The target is a stress responsive protein from Bacteroidota, shown here as a sequence that may be a single domain of it. The binder is a nanobody (VHH), and its site on the target is a largely helical surface running into a short stretch of strand. The structures and outcomes that follow are all computed, and none comes from a binding assay.

Target sequence: MIKHIVMMRLVELDIREKESQRRLIKEKLEALQGVVPSLISMEVGLNTSDRDVAFDLVLVSTFKDEAGLEAYRLHPEHVLVLNFLRSLVKETAVTDYYLD

Starting nanobody: QVQLVESGGGSVQPGGSLRLSCVVSGYISSNATMGWFRQVPGKGLEWVSGIRLRTGTTYYADSVKGRFTISQDNAKNTVYLQMNSLKPEDTAMYYCAALEESPHTPLGQAYWGKGTQVTVSS

Here is the predicted structure of the unmutated complex.
């Protein structure tokens, strides 16, 4: 099993709009579960830390193997979410690892 | 800028072979992943195969393992899908896709071709 973790930092937004957009991002990403066949699980966490180093949100997802992850990355439903995110996200950090 | 153009589709009998080509016009980073999807009318898209351009690492859906082979020819900017032992259930429109990552596009950029029809009739 593979964990796919992506932290995202949003562009400058006022605090009310940032909170609204983070909730919408969570909804769109988590809705991919059951729609993208290779996606076993998707959880989006919204940052609660006030530390300057913290990202604004994180997705934590699970796939059977690398083939499943690649199928997800190219899947049209995932690409639609990427297109929505592109104007909102200024930075990402990615970690993928095998589960024991 | 980047365009993906599929070719090599057609009609064959069960057990036959076809070779699909996806030619990339324009520049695509070696950090891209390319692959094939297929769609039967009235059904959703099914992922078929993928290749990581930098490493040549290949991936296959269970339904095509052992019958299909994805490959690349960097000199021609082309990705191939060799389809052997074709079955009627392989009948679909086949689409080439790419997801390119770069430091300037943190979420990457996706590209899709217009598709090429494969028909396997008994």
């Amino acid at each position: 099993m593979i964990k796919h973790i992506v932290m995202m930092r949003l562009v400058e937004l006022d605090i009310r709009e940032k909170e609204s957009q983070r909730r919408l991002i969570k909804e769109k990403l988590e809705a991919l579960q059951g729609v993208v066949p290779s996606l076993i699980s998707m959880e989006v966490g919204l940052n609660t830390s006030d530390r300057d180093v913290a990202f604004d949100l994180v997705l934590v997802s699970t796939f059977k193997d690398e083939a499943g992850l690649e199928a997800y990355r190219l899947h049209p439903e995932h690409v639609l979410v990427l297109n929505f995110l592109r104007s909102l996200v200024k930075e990402t950090a990615v970690t993928d690892y095998y589960l024991d | 800028q980047v365009q993906l153009v599929e070719s090599g589709g057609g009609s064959v009998q069960p057990g036959g072979s076809l070779r699909l080509s996806c030619v990339v016009s324009g520049y695509i980073s070696s950090n891209a992943t390319m692959g094939w999807f297929r769609q039967v009318p009235g059904k959703g898209l099914e992922w078929v195969s993928g290749i990581r351009l930098r490493t040549g690492t290949t991936y296959y859906a269970d339904s095509v393992k052992g019958r299909f082979t994805i490959s690349q020819d960097n000199a021609k900017n082309t990705v191939y899908l060799q389809m052997n032992s074709l079955k009627p259930e392989d009948t679909a429109m086949y689409y080439c896709a790419a997801l390119e990552e770069s430091p300037h596009t943190p979420l990457g950029q996706a590209y899709w071709g217009k598709g090429t029809q494969v028909t396997v009739s008994s």

Residues are numbered sequentially along each chain, not by an antibody scheme. The site spans target residues E66 to T92. At one end, the nanobody's Y59 lies against target E66, A67 and E70, its T33 hydrogen bonds to E70 and R73, and its R52 and E101 form salt bridges with E70 and R73, respectively. Framework residues F37, L45, W47 and W112 together cover target A67, A71, L74, H75 and P76. CDR3 reaches across target V79, L82, L85, R86, V89 and T92. Each step makes one substitution in the current lead, which at first is the starting nanobody.

Step 1 is M34->V, in CDR1, and predicted binding is about the same. Methionine only grazes target L74, as does the shorter, branched valine. With so little contact either way, the target probably has little means of telling them apart. The lead keeps M34.

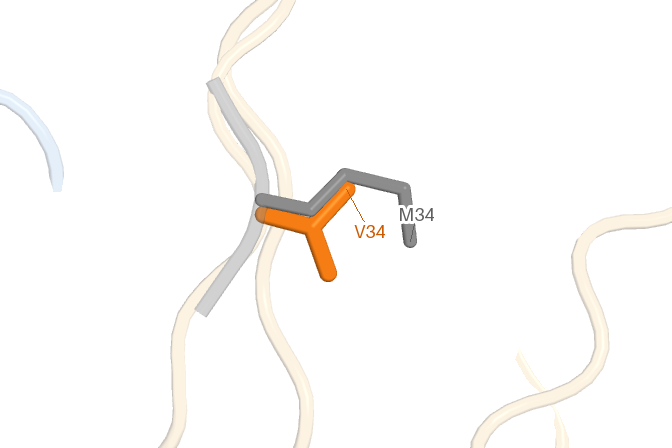
M34->V, with no target residue near enough to draw; in the close-ups the old side chain is gray, the new one orange and target residues blue. Each close-up shows one of several predicted models, with close polar atoms joined by dashes; the discussion ignores those that don't recur across predictions.

Step 2, L107->T in CDR3, leaves predicted binding essentially unchanged. Leucine rests on a mostly nonpolar patch formed by target L82, L85, V89 and T92. The smaller, more polar threonine reaches only L85 and V89, but the neighboring nanobody residue P106 settles against target K90 and T92. That gain may offset the loss. The substitution is not kept.

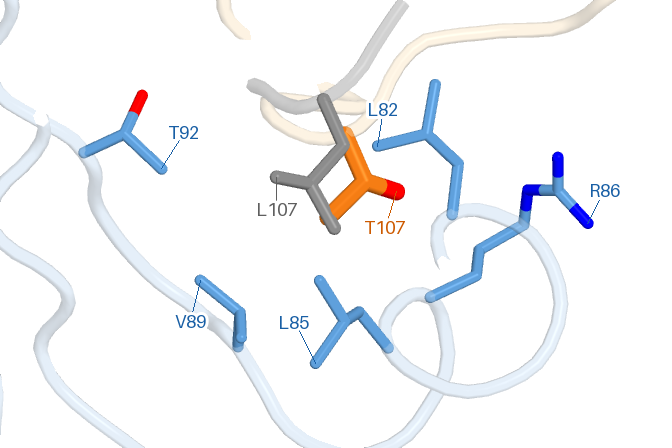
L107->T beside target L82, L85, R86, V89 and T92.

In step 3, L107->I is predicted to bind better. Isoleucine retains leucine's contacts with target L82, L85 and V89 and exchanges T92 for R86. Nanobody P106 also comes to lie along target V89, K90 and E91, although F37 loses its contact with target P76. Like threonine, isoleucine branches at the beta carbon, and both bring P106 against the strand, but isoleucine does so without giving up L82 or any hydrophobic bulk. This combination plausibly explains the gain, and I107 enters the lead.

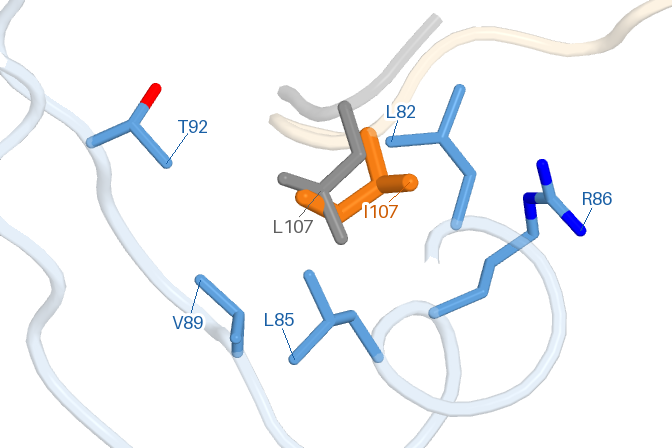
L107->I with target L82, L85, R86, V89 and T92 around it.

Step 4 makes the CDR3 substitution L99->N, and the variant is predicted to bind worse. Leucine lies against target R73 and L74, whereas asparagine replaces this packing with a hydrogen bond to the backbone of R73. An amide must give up bonds to water in order to make such a bond, so the exchange may not repay the loss of nonpolar contact. L99 stays.

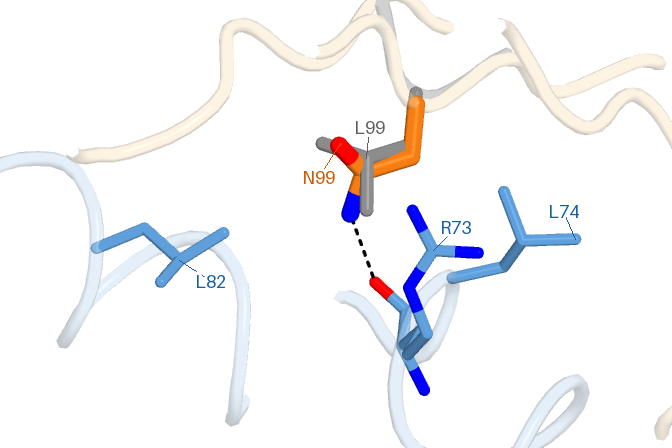
L99->N near target R73, L74 and L82.

Step 5 applies M34->V to the lead that now contains I107, with no appreciable change in predicted binding. Both side chains again make only glancing contact with target L74. The altered CDR3 seems to have given this position no new role, and methionine remains.

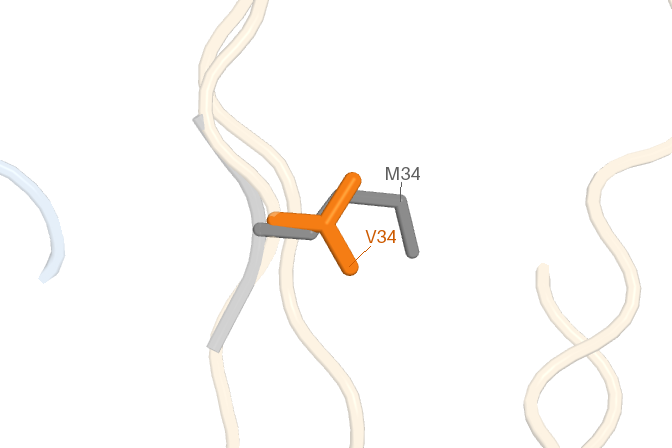
M34->V in the I107 background, with no target residue close enough to show.

With A98->R at the base of CDR3 in step 6, predicted binding stays level. Arginine is far larger than alanine and carries a positive charge, yet it too merely brushes target L74 and finds no acidic partner on the target. Nanobody T33 gains contact with L74, to no evident benefit. The lead retains A98.

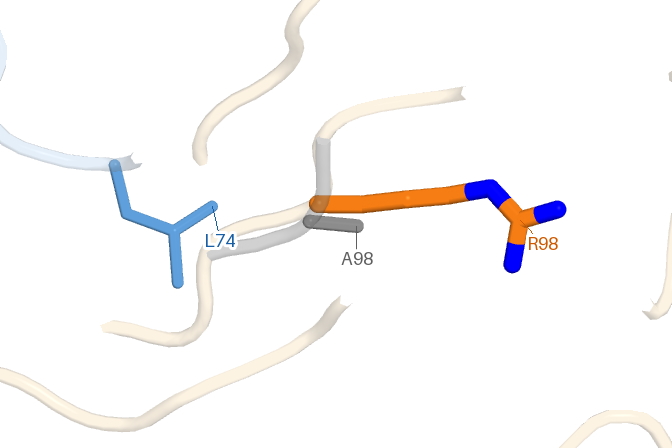
A98->R next to target L74.

Step 7 is T33->Q in CDR1, which is predicted to bind about as well as the current lead. Threonine hydrogen bonds to target E70 and R73, while the longer glutamine loses those bonds and leans on R73 and L74 instead. Polar and packing contacts appear to be roughly interchangeable here. Threonine is kept.

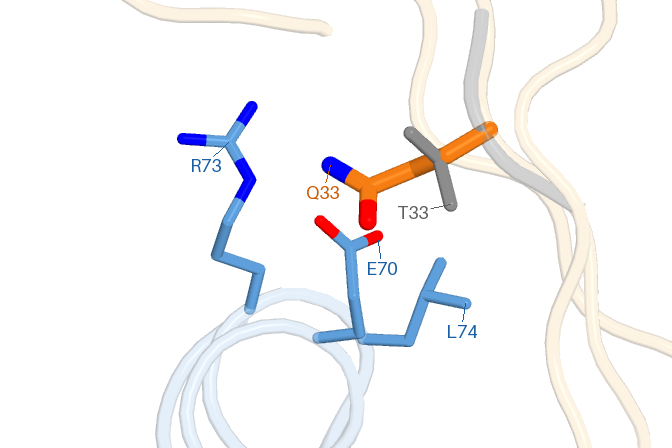
T33->Q among target E70, R73 and L74.

Step 8 introduces G108->P in CDR3, and the nanobody is predicted to bind better. Glycine offers only a backbone hydrogen bond to target R86. Proline preserves that bond and lays its ring against target L82, while nanobody F37 regains its contact with target P76. Proline also restricts the backbone where glycine leaves it free, so it may hold the loop in a shape suited to the site. The current lead now carries I107 and P108.

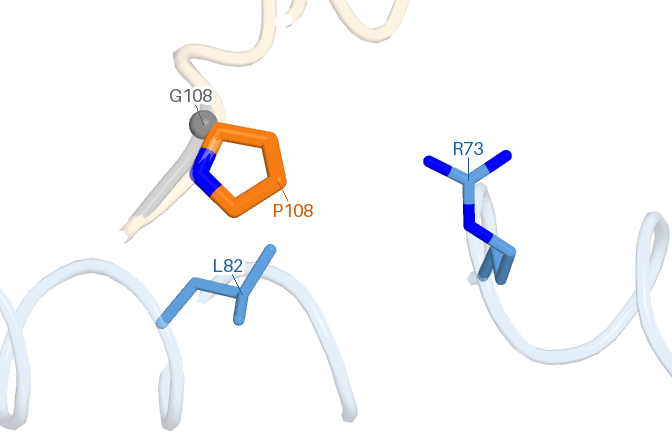
G108->P shown with target R73 and L82.

In step 9, M34->V is made in this new lead, and the prediction hardly moves. Methionine still skims target L74, and valine now has no consistent contact with the target. The same result in three backgrounds suggests that position 34 contributes little to the interface. M34 is left in place.

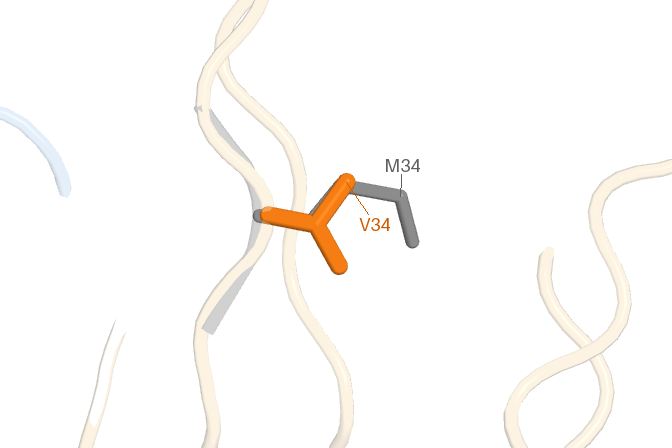
M34->V in the I107 and P108 background, with no target residue within drawing distance.

Step 10, T105->D in CDR3, is predicted to bind much as before. Threonine lies at the fringe of target R86. Aspartate could in principle pair with that arginine, but it makes no lasting contact with the target, and the only gain is a backbone hydrogen bond from nanobody P106 to target T92. Placing opposite charges in the same neighborhood does not guarantee a salt bridge. The lead is unchanged.

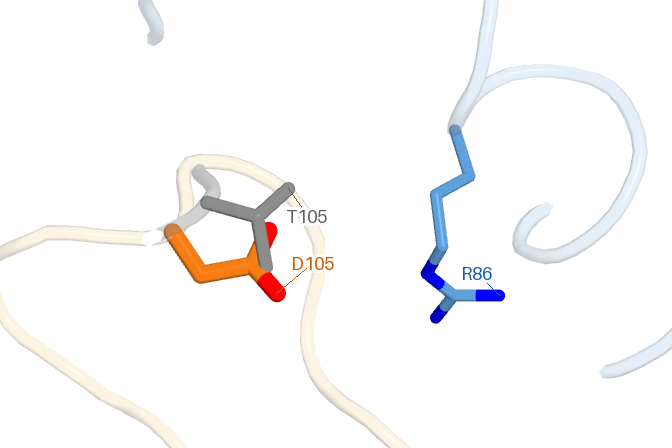
T105->D near target R86.

Step 11 is L99->F, and this variant is predicted to bind far worse. Phenylalanine keeps leucine's contacts with target R73 and L74 and extends to L82. Elsewhere, nanobody P106 gains a backbone hydrogen bond to target T92, and Q109 a hydrogen bond to target R86. These added contacts do not explain the loss. One possibility is that the rigid ring fits the space poorly and strains the loop. Together with the asparagine result, this suggests a need for a nonpolar side chain of moderate size, and the lead keeps leucine.

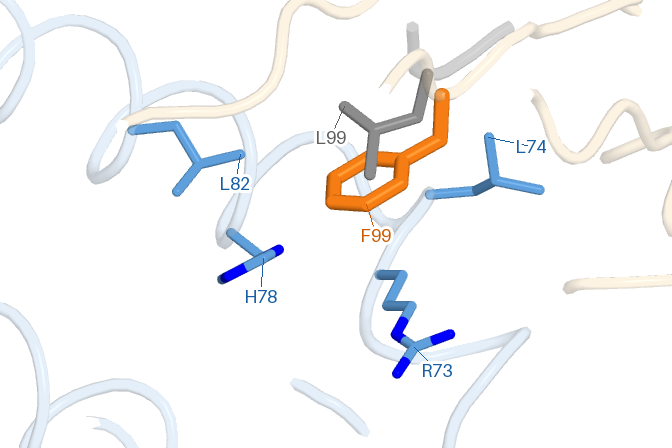
L99->F surrounded by target R73, L74, H78 and L82.

The CDR2 substitution Y59->I, in step 12, is predicted to bind worse. Isoleucine touches the same target residues as tyrosine, namely E66, A67 and E70, but nanobody T33 loses its hydrogen bond to E70 and F37 loses contact with target P76. The broad aromatic ring may seat the nanobody on the helix in a way that a compact aliphatic group cannot. Y59 is retained.

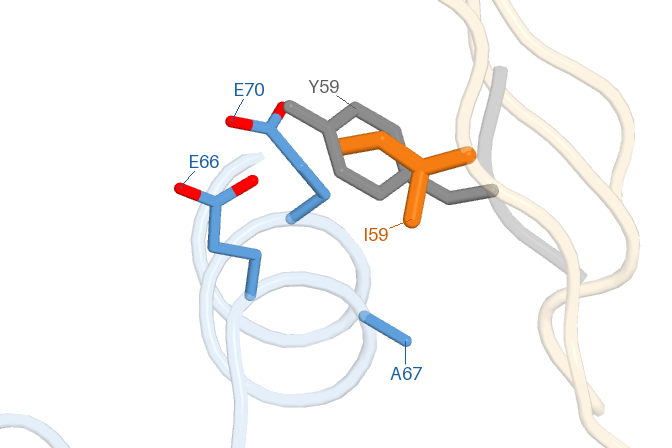
Y59->I against target E66, A67 and E70.

Step 13 makes A110->G in CDR3, and the result is predicted to bind better. Alanine's methyl group rests on target V79, whereas glycine only grazes V79 and R86. Since direct contact diminishes, the contacts alone do not account for the improvement. Removing the methyl may relieve crowding, or glycine may permit a backbone conformation that helps the rest of the loop settle. G110 joins I107 and P108 in the current lead.

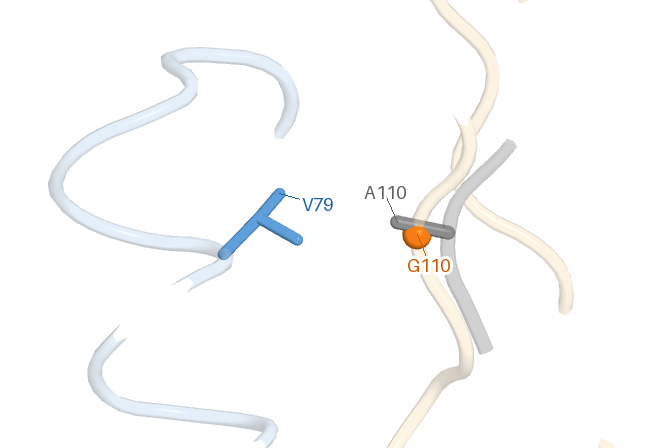
A110->G beside target V79.

In step 14, P108->I is predicted to bind far worse. Isoleucine still touches target L82, but the backbone hydrogen bond to R86 disappears, and the adjacent nanobody residue I107 comes away from target L82 and L85. Nanobody T33 also switches its hydrogen bond from target E70 to R73. Both glycine and proline support the bond to R86, so the advantage of proline probably lies in adding contact while preserving the loop's geometry, which hydrophobicity alone cannot do. P108 stays.

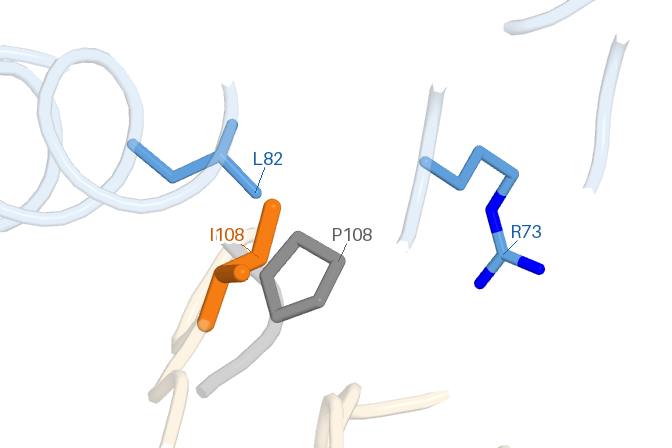
P108->I shown with target R73 and L82.

Step 15, R52->K in CDR2, makes little difference to predicted binding. Arginine forms a salt bridge with target E70 but sits close to the like charge of target R73. Lysine keeps the bridge, lies against E70 and avoids that close approach. Either cation seems adequate, which suggests that the repulsion costs little. The lead continues with R52.

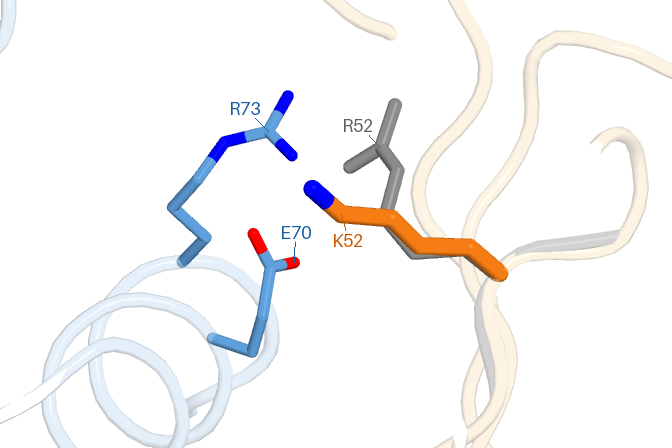
R52->K near target E70 and R73.

With T33->W in step 16, predicted binding is again comparable to that of the lead. Threonine at this point hydrogen bonds to target E70 and touches L74, while tryptophan spreads over E70 and R73. The salt bridges from nanobody R52 to E70 and from E101 to R73 both vanish, as does the close approach of R52 to R73, and nanobody L99 gains contact with target L82. As with glutamine, new packing may compensate for lost polar interactions. T33 remains.

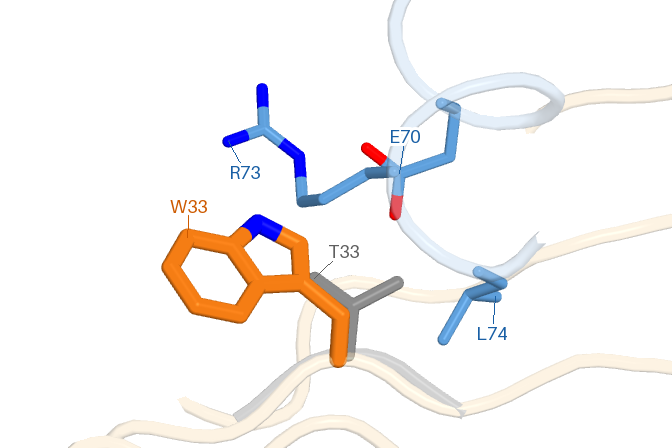
T33->W with target E70, R73 and L74.

Step 17 is I107->E, and the nanobody is predicted to bind far worse. Of isoleucine's contacts with target L82, L85, R86 and V89, glutamate retains only L85, and it forms no salt bridge with R86. A carboxylate is costly to remove from water, and this patch appears to offer nothing in return. The small, neutral threonine is tolerated here, so the charge is a likely cause along with the lost packing. Isoleucine is kept.

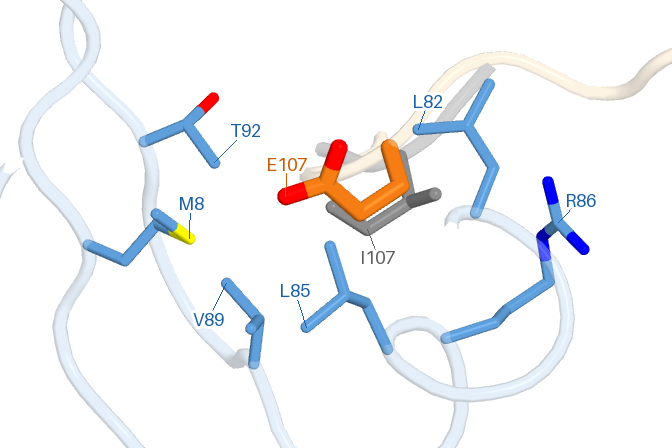
I107->E amid target M8, L82, L85, R86, V89 and T92.

In step 18, the CDR3 substitution Q109->I leaves predicted binding about where it was. Glutamine makes only marginal contact with target N83 and R86, and isoleucine only with R86. A hydrophobic side chain presumably gains little when it has no surface to lie against. The lead keeps Q109.

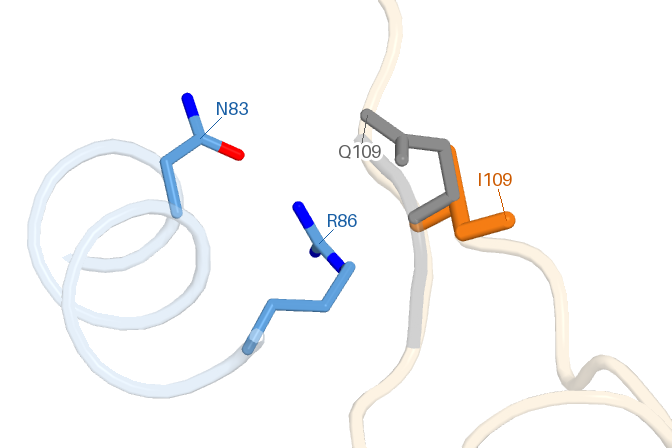
Q109->I beside target N83 and R86.

Step 19 makes G110->V, which is predicted to bind far worse. Valine presses against target V79, which glycine hardly reaches, and contact with target L74 shifts from nanobody T33 to L99. Across glycine, alanine and valine, predicted binding falls as the side chain grows. The trend suggests that there is little room here, or that the backbone needs glycine's freedom. G110 is retained.

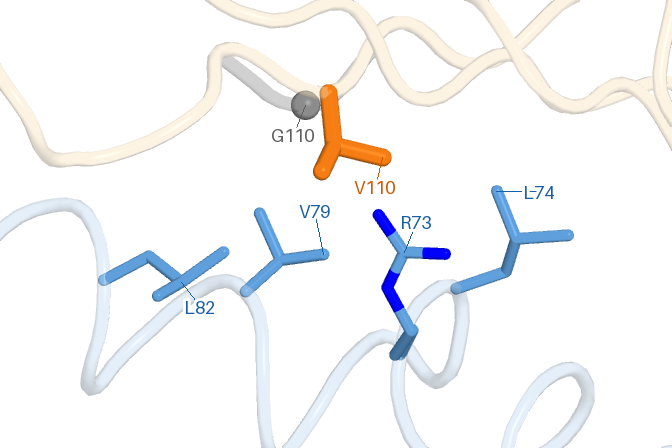
G110->V near target R73, L74, V79 and L82.

The best design overall carries L107->I, G108->P and A110->G, all within one short stretch of CDR3. It is predicted to bind far better than the starting nanobody, and its interface is modelled with confidence.

Final nanobody: QVQLVESGGGSVQPGGSLRLSCVVSGYISSNATMGWFRQVPGKGLEWVSGIRLRTGTTYYADSVKGRFTISQDNAKNTVYLQMNSLKPEDTAMYYCAALEESPHTPIPQGYWGKGTQVTVSS

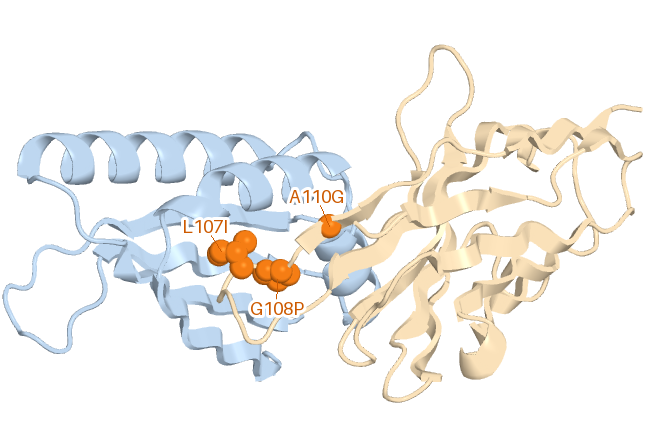
The whole final complex, with the target pale blue, the nanobody pale orange and the side chains that differ from the start as orange spheres.

For this target, the predictions favor a CDR3 closely fitted to the patch formed by target L82, L85, R86 and V89. Nanobody position 107 does best with the branched, hydrophobic isoleucine, position 108 with a proline that touches L82 and keeps the backbone bond to R86, and position 110 with glycine. They also favor leucine at 99, against target R73, and tyrosine at 59, against target E66, A67 and E70. Nanobody P106 along the strand and the framework residues F37, L45, W47 and W112 complete the nonpolar surface, although none of these was varied.

The polar contacts around target E70 and R73 appear more forgiving: arginine or lysine serves at nanobody position 52, and threonine, glutamine or tryptophan at 33. The substitutions tried at the marginal positions 34, 98, 105 and 109 bring no predicted gain. The choices to avoid are a negative charge at 107, isoleucine in place of proline at 108, added bulk at 110, an amide or aromatic ring at 99, and loss of the ring at 59. In these predictions, a side chain that suits the shape of the loop and the site matters more than one that simply adds contacts.